# Fitting a helical minibinder to a DUF952 protein

The site on this target, a DUF952 domain-containing protein from the Terrabacteria group, posed a problem of mixed chemistry. Aromatic rings and valines lay among acidic side chains, so a binder had to cover greasy surface beside charges that are costly to take out of water.

Target sequence: MLLHITDRERAIAAKQSGTYRADSLDTEGFIHCSTTEQVIWVANQFYRGQSSLVLLVIDVDRVHAEVKYEPVEGVGDFPHLYGELNADAIVEIIDFLPNSDGSFTLPKQLLT

Starting binder sequence: MSLLERLEERAQARNDRIFEAVKRRIRRLRRRDPDLAAVLMFQATPLYDRVRYRIRKAYEALSQ

The predicted pose of the binder on its target:
Amino acid sequence: MLLHITDRERAIAAKQSGTYRADSLDTEGFIHCSTTEQVIWVANQFYRGQSSLVLLVIDVDRVHAEVKYEPVEGVGDFPHLYGELNADAIVEIIDFLPNSDGSFTLPKQLLT
Amino acid sequence: MSLLERLEERAQARNDRIFEAVKRRIRRLRRRDPDLAAVLMFQATPLYDRVRYRIRKAYEALSQ
Repeated sequence: MLLHITDRERAIAAKQSGTYRADSLDTEGFIHCSTTEQVIWVANQFYRGQSSLVLLVIDVDRVHAEVKYEPVEGVGDFPHLYGELNADAIVEIIDFLPNSDGSFTLPKQLLT
Repeated sequence: MSLLERLEERAQARNDRIFEAVKRRIRRLRRRDPDLAAVLMFQATPLYDRVRYRIRKAYEALSQ
């Protein structure tokens, strides 16, 4: 299972068109993803206070693009998608709302 | 390997050396502030990736 933070409007558009792309695909050559263990740290570093976000829940076995786990030294190995994300790999879209102080916690749907 | 491929390889190697120097500075910070060092490494890695990608696209454009 992979997670991707994006705007709700982009997620809706992807489900309608059949494919999703993030700006990073055009600027860095891949789409940034996270594991469940990584996503909250990422959200709290870069997304604080943003209220239009969703989590894309991605079934890695359905992804057509190449998935590489690539290191950020001293932090962890992060999953990168080297291509557009086929929308049928998105098995759930979860509203990802900040707490009142702007921080994020893991949504109940992802708690085991 | 073509001339353009060799030139790209040299540009990528220069970018790699710059990023290694940046990482060495961040590693020295880790003793004093490991949480800040993690944030800086996470921020620097996408910047390196963008430069690597721009170099690749520039040389692809020249080869067309």

The 64-residue binder met the target mainly through its second helix, while its first helix reached the target's Glu73. All structures and binding changes described here came from computation, and none was measured. Each design was made from, and compared with, the best one so far, called the parent.

## 1. Tyrosine at position 42

The first design put tyrosine in place of Phe42, a second-helix residue nestled among the target's Trp41, Val42, Phe46, Val72 and Phe78. It was a poorer predicted binder and was set aside. Tyrosine kept the same neighbors, and binder Arg30 gained a salt bridge to target Glu73. The added hydroxyl may have been awkward to accommodate in such nonpolar surroundings.

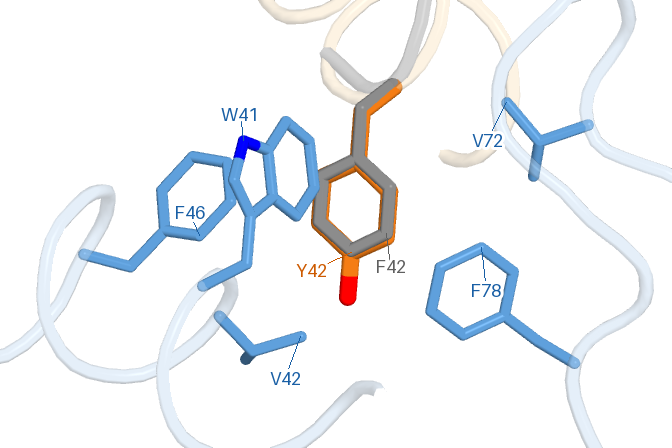
Tyrosine (orange) in place of Phe42 (gray), with the target's Trp41, Val42, Phe46, Val72 and Phe78 in blue. The close-ups each come from a single predicted structure, whose polar contacts are dashed; the text goes by what most predictions agree on, which may be fewer bonds.

## 2. Phenylalanine at position 56

Phenylalanine went in place of Arg56, which sat late in the second helix with no lasting target contact. Computed binding went down sharply, and the parent stayed. The variant could not be placed reliably on the target, and the contacts did not explain so large a loss.

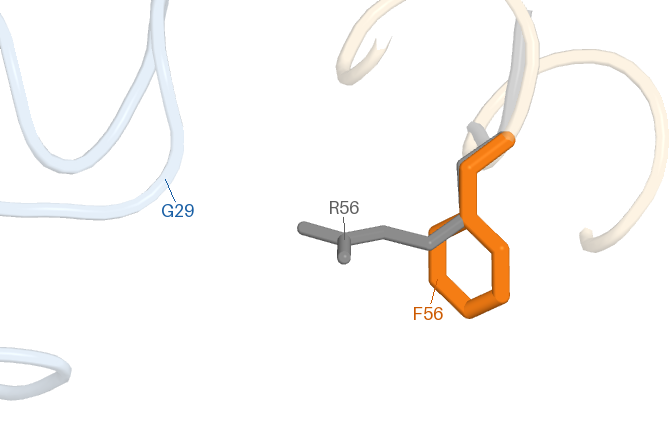
Phenylalanine in place of Arg56, overlaid on the parent's pose, with target Gly29.

## 3. Positions 23, 41 and 42

This design combined phenylalanine in place of Lys23, valine in place of Met41 and leucine in place of Phe42. Lys23 had paired with target Glu73, Met41 had touched target Val72 and Glu73, and Phe42 had occupied the aromatic cluster. The design scored far below the parent and was dropped. No dependable pose emerged. Losing a charge pair while shrinking two hydrophobic side chains probably contributed, though their effects could not be separated.

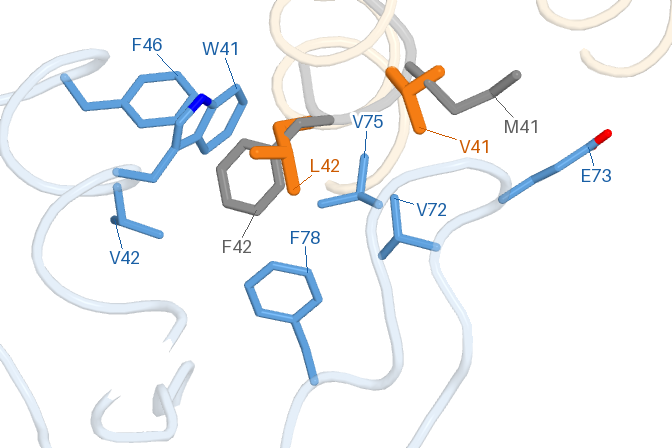
Leucine in place of Phe42 and valine in place of Met41, with target residues including Trp41, Phe46, Val72 and Glu73.

## 4. Lysine at position 49

Lysine was put in place of Asp49, which lay on the second helix against the target's Phe30 and the similarly charged Glu28. The predicted effect was positive, and this design became the parent. Lysine still touched Phe30 and formed a salt bridge with target Glu70. Reversing the charge likely exchanged a repulsion for an attraction.

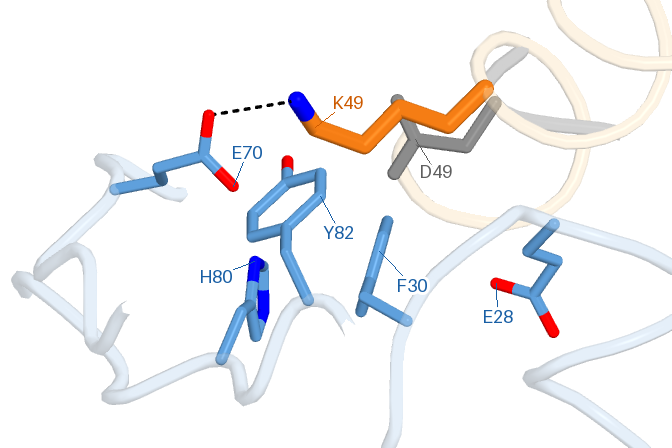
Lysine in place of Asp49, with the target's Glu28, Phe30, Glu70, His80 and Tyr82.

## 5. Positions 43, 49 and 54

The second helix received methionine in place of Gln43, leucine in place of Lys49 and alanine in place of Arg54. On the target, Gln43 had touched Phe46, Lys49 had met Phe30 and Glu70, and Arg54 had only grazed Thr27. Computed binding went up, and all three substitutions were carried forward.

Met43 stayed against Phe46, Leu49 rested on Phe30 and Glu70, and Ala54 had no regular partner. Binder Pro46 gained contact with target Glu28 and Phe30. Binder Arg50 traded its salt bridge to Glu28 for a hydrogen bond to the backbone of target Asp26, while binder Tyr53 lost touch with Asp26 and Thr27. Leucine may have suited the Phe30 ring, but no substitution could be credited alone.

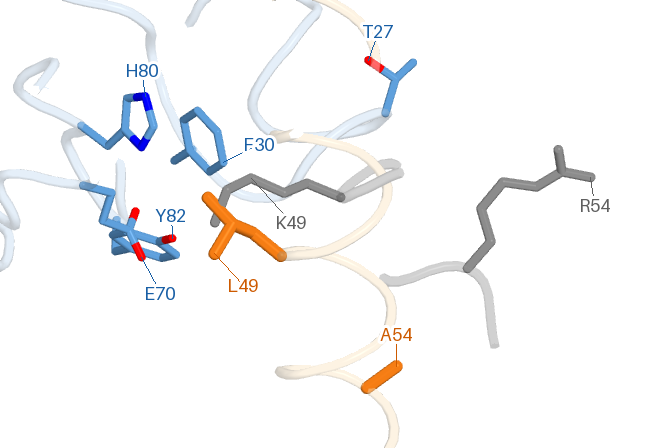
Leucine in place of Lys49 and alanine in place of Arg54, with target residues including Thr27, Phe30 and Glu70.

## 6. Methionine at position 46

Methionine went in place of Pro46, which sat within the second helix against the target's Glu28, Phe30 and His32. The design scored above the parent and replaced it.

Methionine retained only His32. Elsewhere, binder Arg52 gained a hydrogen bond to target Tyr82, and binder Tyr53 gained contact with target Thr27 and Glu28. The binder's Phe42, Leu49 and Arg50 lost their respective contacts with target Val42, Glu70 and Asp26. Proline cannot donate a backbone hydrogen bond, so removing it may have steadied the helix and reseated its neighbors.

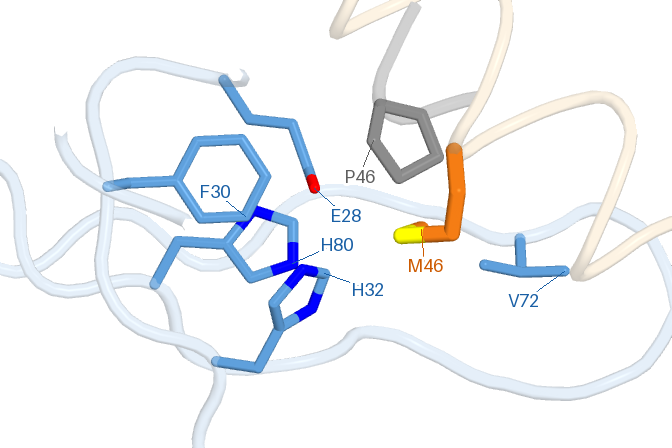
Methionine in place of Pro46, with target residues including Glu28, Phe30 and His32.

## 7. Positions 4, 42 and 53

Here the binder carried alanine in place of Leu4, tyrosine in place of Phe42 and histidine in place of Tyr53. Leu4, on the first helix, had no persistent target contact, Phe42 sat in the aromatic cluster, and Tyr53 covered target Asp26 through Gly29. Computed binding was essentially unchanged, so the parent stayed.

Tyr42 kept the same partners, and binder Met46 reached target His80. His53 lay along Thr27 through Gly29 and hydrogen-bonded to the Asp26 backbone. Since tyrosine at 42 had been unfavorable alone, the other substitutions or the newer parent may have offset its cost.

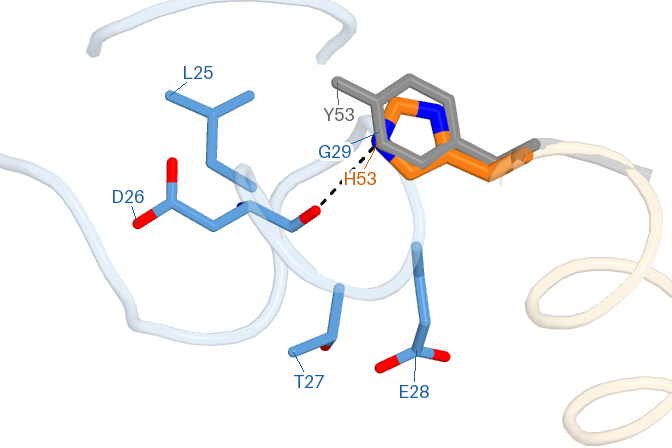
Histidine in place of Tyr53, with the target's Leu25 through Gly29.

## 8. Glutamate at position 41

Glutamate was tried in place of Met41, which leaned from the second helix onto target Val72 and Glu73. The predicted effect was negative, and the methionine was kept. Glutamate touched the same residues but brought its charge close to Glu73, probably causing repulsion while offering Val72 a less greasy partner.

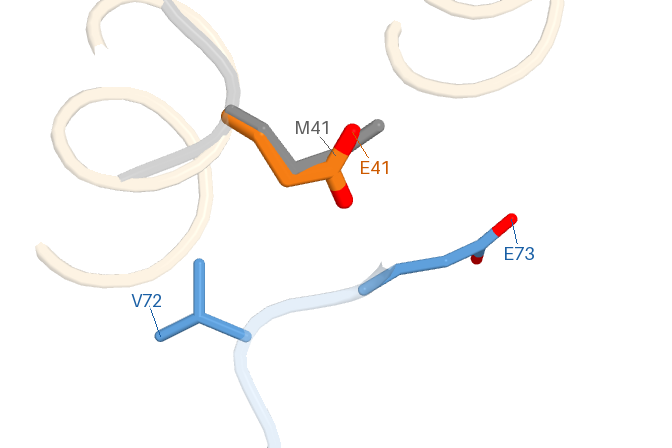
Glutamate in place of Met41, with the target's Val72 and Glu73.

## 9. Isoleucine at position 42

This design had isoleucine in place of Phe42, whose ring met target Trp41, Phe46, Val72 and Phe78. It scored below the parent and was discarded. Isoleucine reached target Val75 but lost Phe78. The binder's Ala38 and Val39 gained contact with Trp41, while its Arg52 lost a salt bridge to target Glu70. A shorter, branched side chain apparently fitted the cluster less well than a flat ring.

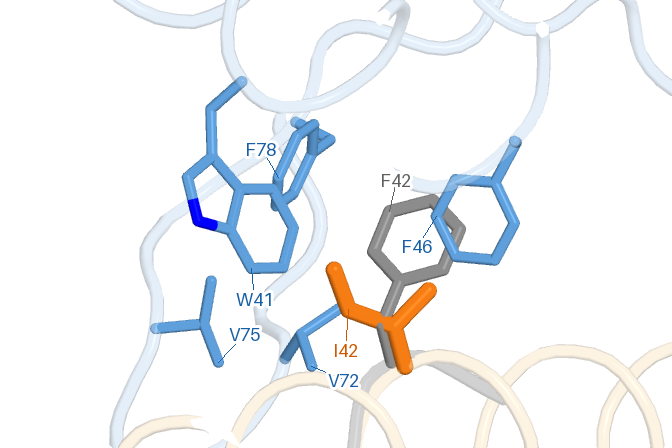
Isoleucine in place of Phe42, with the target's Trp41, Phe46, Val72, Val75 and Phe78.

## 10. Proline at position 27

Proline went in place of Arg27, a first-helix residue salt-bridged to target Glu73. Computed binding went down, so the arginine stayed. Proline made no lasting contact with the target. The lost charge pair, a distorted helix or both could have accounted for the decline.

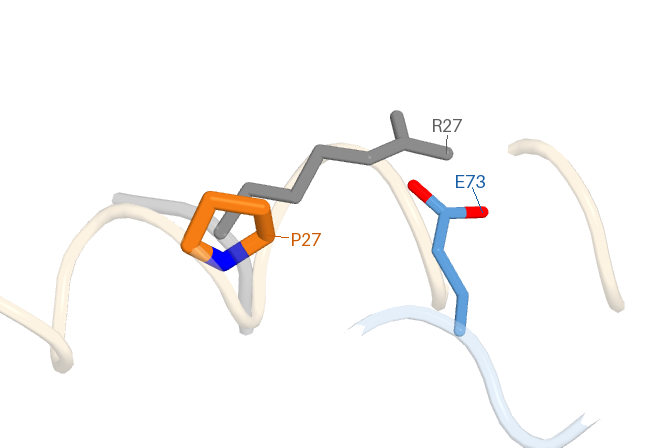
Proline in place of Arg27, with the target's Glu73.

## 11. Valine at position 53

Valine was put in place of Tyr53, which extended from the second helix across target Asp26 through Gly29. The result was a poorer predicted binder and was not kept. Valine reached only Thr27 and Glu28. Binder Lys57 gained a hydrogen bond to the Asp26 backbone, but binder Arg52 lost its links to target Glu70 and Tyr82. Valine was probably too small to cover this stretch.

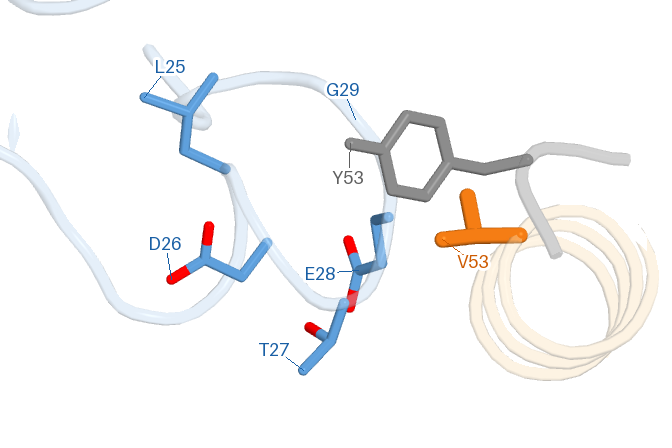
Valine in place of Tyr53, with the target's Leu25 through Gly29.

## 12. Positions 27, 52 and 53

The substitutions were tyrosine in place of Arg27, methionine in place of Arg52 and arginine in place of Tyr53. On the target, Arg27 had paired with Glu73, Arg52 had engaged Glu70 and Tyr82, and Tyr53 had covered Asp26 through Gly29. The predicted effect was strongly negative, and the parent stood. The variant's position on the target was uncertain. Removing salt bridges on both helices along with a ring plausibly cost too much, though the individual shares were unknown.

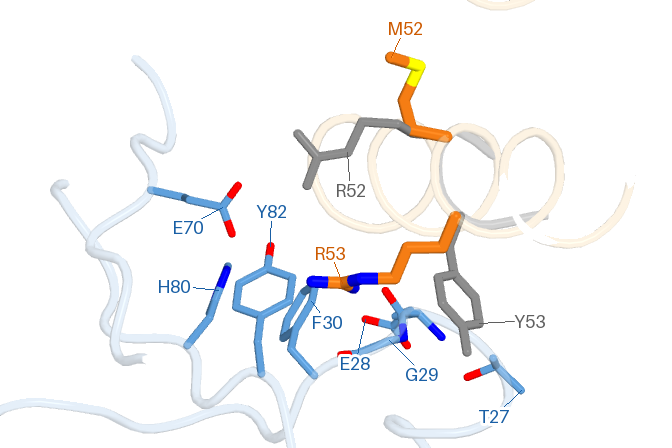
Arginine in place of Tyr53 and methionine in place of Arg52, overlaid on the parent's pose, with target residues including Glu28, Glu70 and Tyr82.

## 13. Glutamine at position 46

Glutamine went in place of Met46, which touched target His32. The design scored about level with the parent and was not adopted. Glutamine kept that contact despite being polar, suggesting that the earlier gain here owed more to removing proline than to methionine's hydrophobicity.

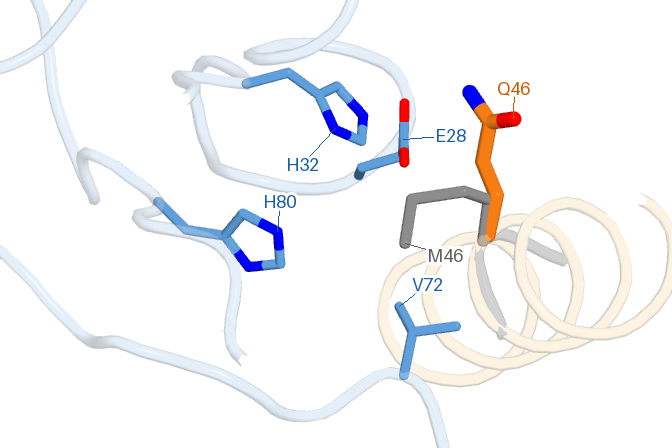
Glutamine in place of Met46, with the target's Glu28, His32, Val72 and His80.

## 14. Glycine at position 38

Glycine was tried in place of Ala38, a second-helix residue that just brushed target Trp41 and Val75. The predicted effect was roughly neutral, and the parent remained. Glycine's contact was equally faint, so the alanine methyl probably contributed little.

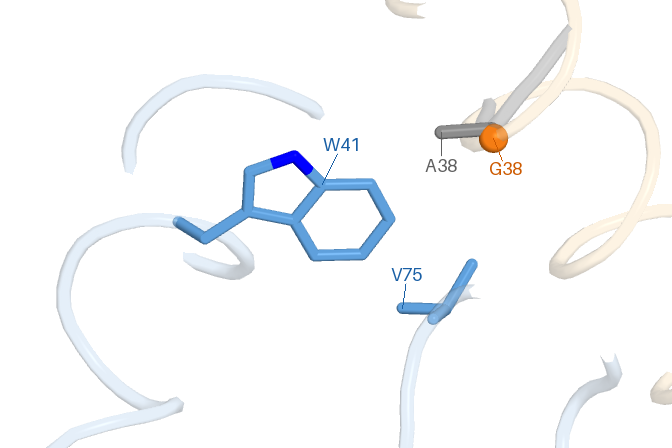
Glycine in place of Ala38, with the target's Trp41 and Val75.

## 15. Arginine at position 23

The first helix received arginine in place of Lys23, a salt-bridge partner of target Glu73. Computed binding stayed about the same, and lysine was retained. Arginine formed the same bridge, so either positive side chain seemed to serve.

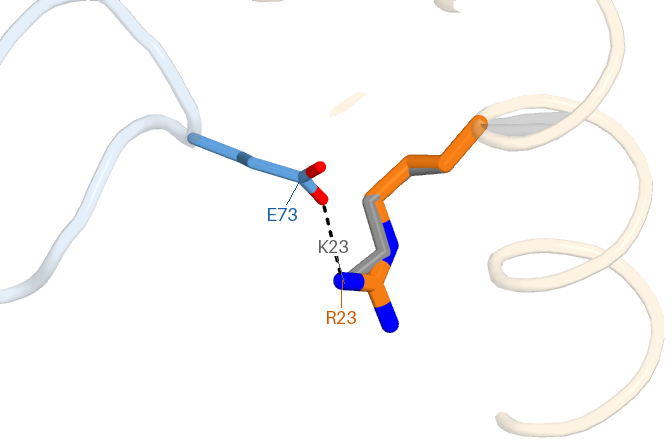
Arginine in place of Lys23, with the target's Glu73.

## 16. Positions 39, 42 and 49

This design combined methionine in place of Val39, arginine in place of Phe42 and glutamate in place of Leu49. On the target, Val39 had touched Gln45 and Phe46, Phe42 the aromatic cluster, and Leu49 the Phe30 ring. It was a far poorer predicted binder and was dropped. No trustworthy arrangement of the complex emerged. A charge in the cluster and an acid back near target Glu28 were both plausible causes, but neither was isolated here.

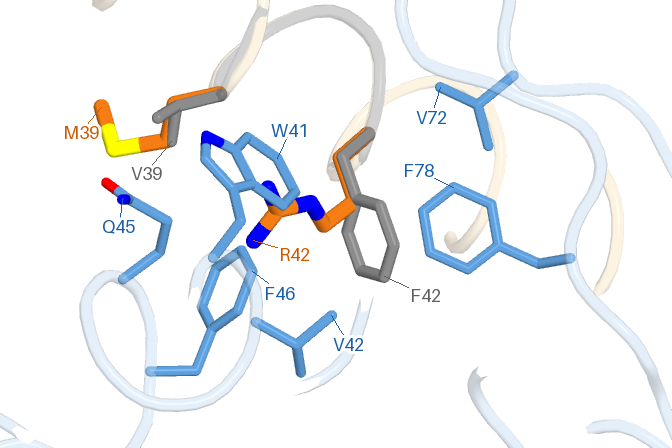
Arginine in place of Phe42 and methionine in place of Val39, overlaid on the parent's pose, with target residues including Trp41, Gln45, Phe46 and Phe78.

## What this target wants from a binder

Design 6 was the best overall and a far better predicted binder than the start. It carried Met43, Met46, Leu49 and Ala54, and its interface was modelled with confidence.

Final binder sequence: MSLLERLEERAQARNDRIFEAVKRRIRRLRRRDPDLAAVLMFMATMLYLRVRYAIRKAYEALSQ

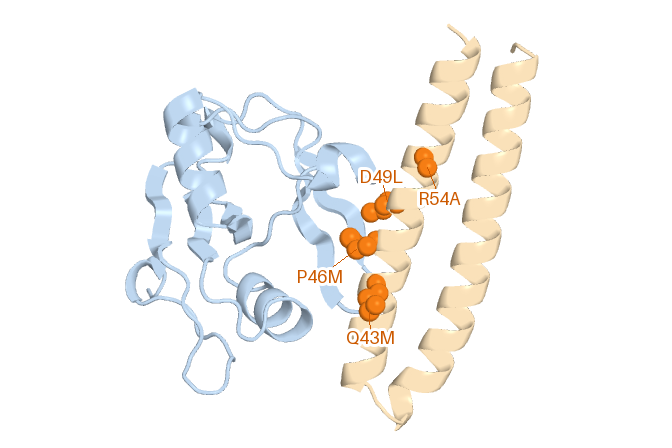
The final complex, with the target pale blue, the binder pale orange and side chains that differ from the start as orange spheres.

The predictions favored a second helix with phenylalanine at 42, set among the target's Trp41, Phe46, Val72 and Phe78, and a ring at 53 across target Asp26 through Gly29. Tyrosine served at 53, and histidine appeared tolerable in combination. They also favored methionine over glutamate at 41. At 49, lysine outscored aspartate, and leucine was part of a further predicted gain. Position 46 accepted methionine or glutamine, while the binder's Val39, Met43 and Thr45 completed the packing.

Around this core, the favored design met acids with positive charges: binder Lys23 and Arg27 paired with target Glu73, Arg50 once again with Glu28, and Arg52 with Glu70. The predictions argued against acids at 41 or 49, proline at 27 or 46, smaller branched side chains at 42 or 53, and tyrosine as a lone substitution at 42. They also strongly disfavored phenylalanine in place of Arg56, a warning that a position without lasting target contacts may still matter.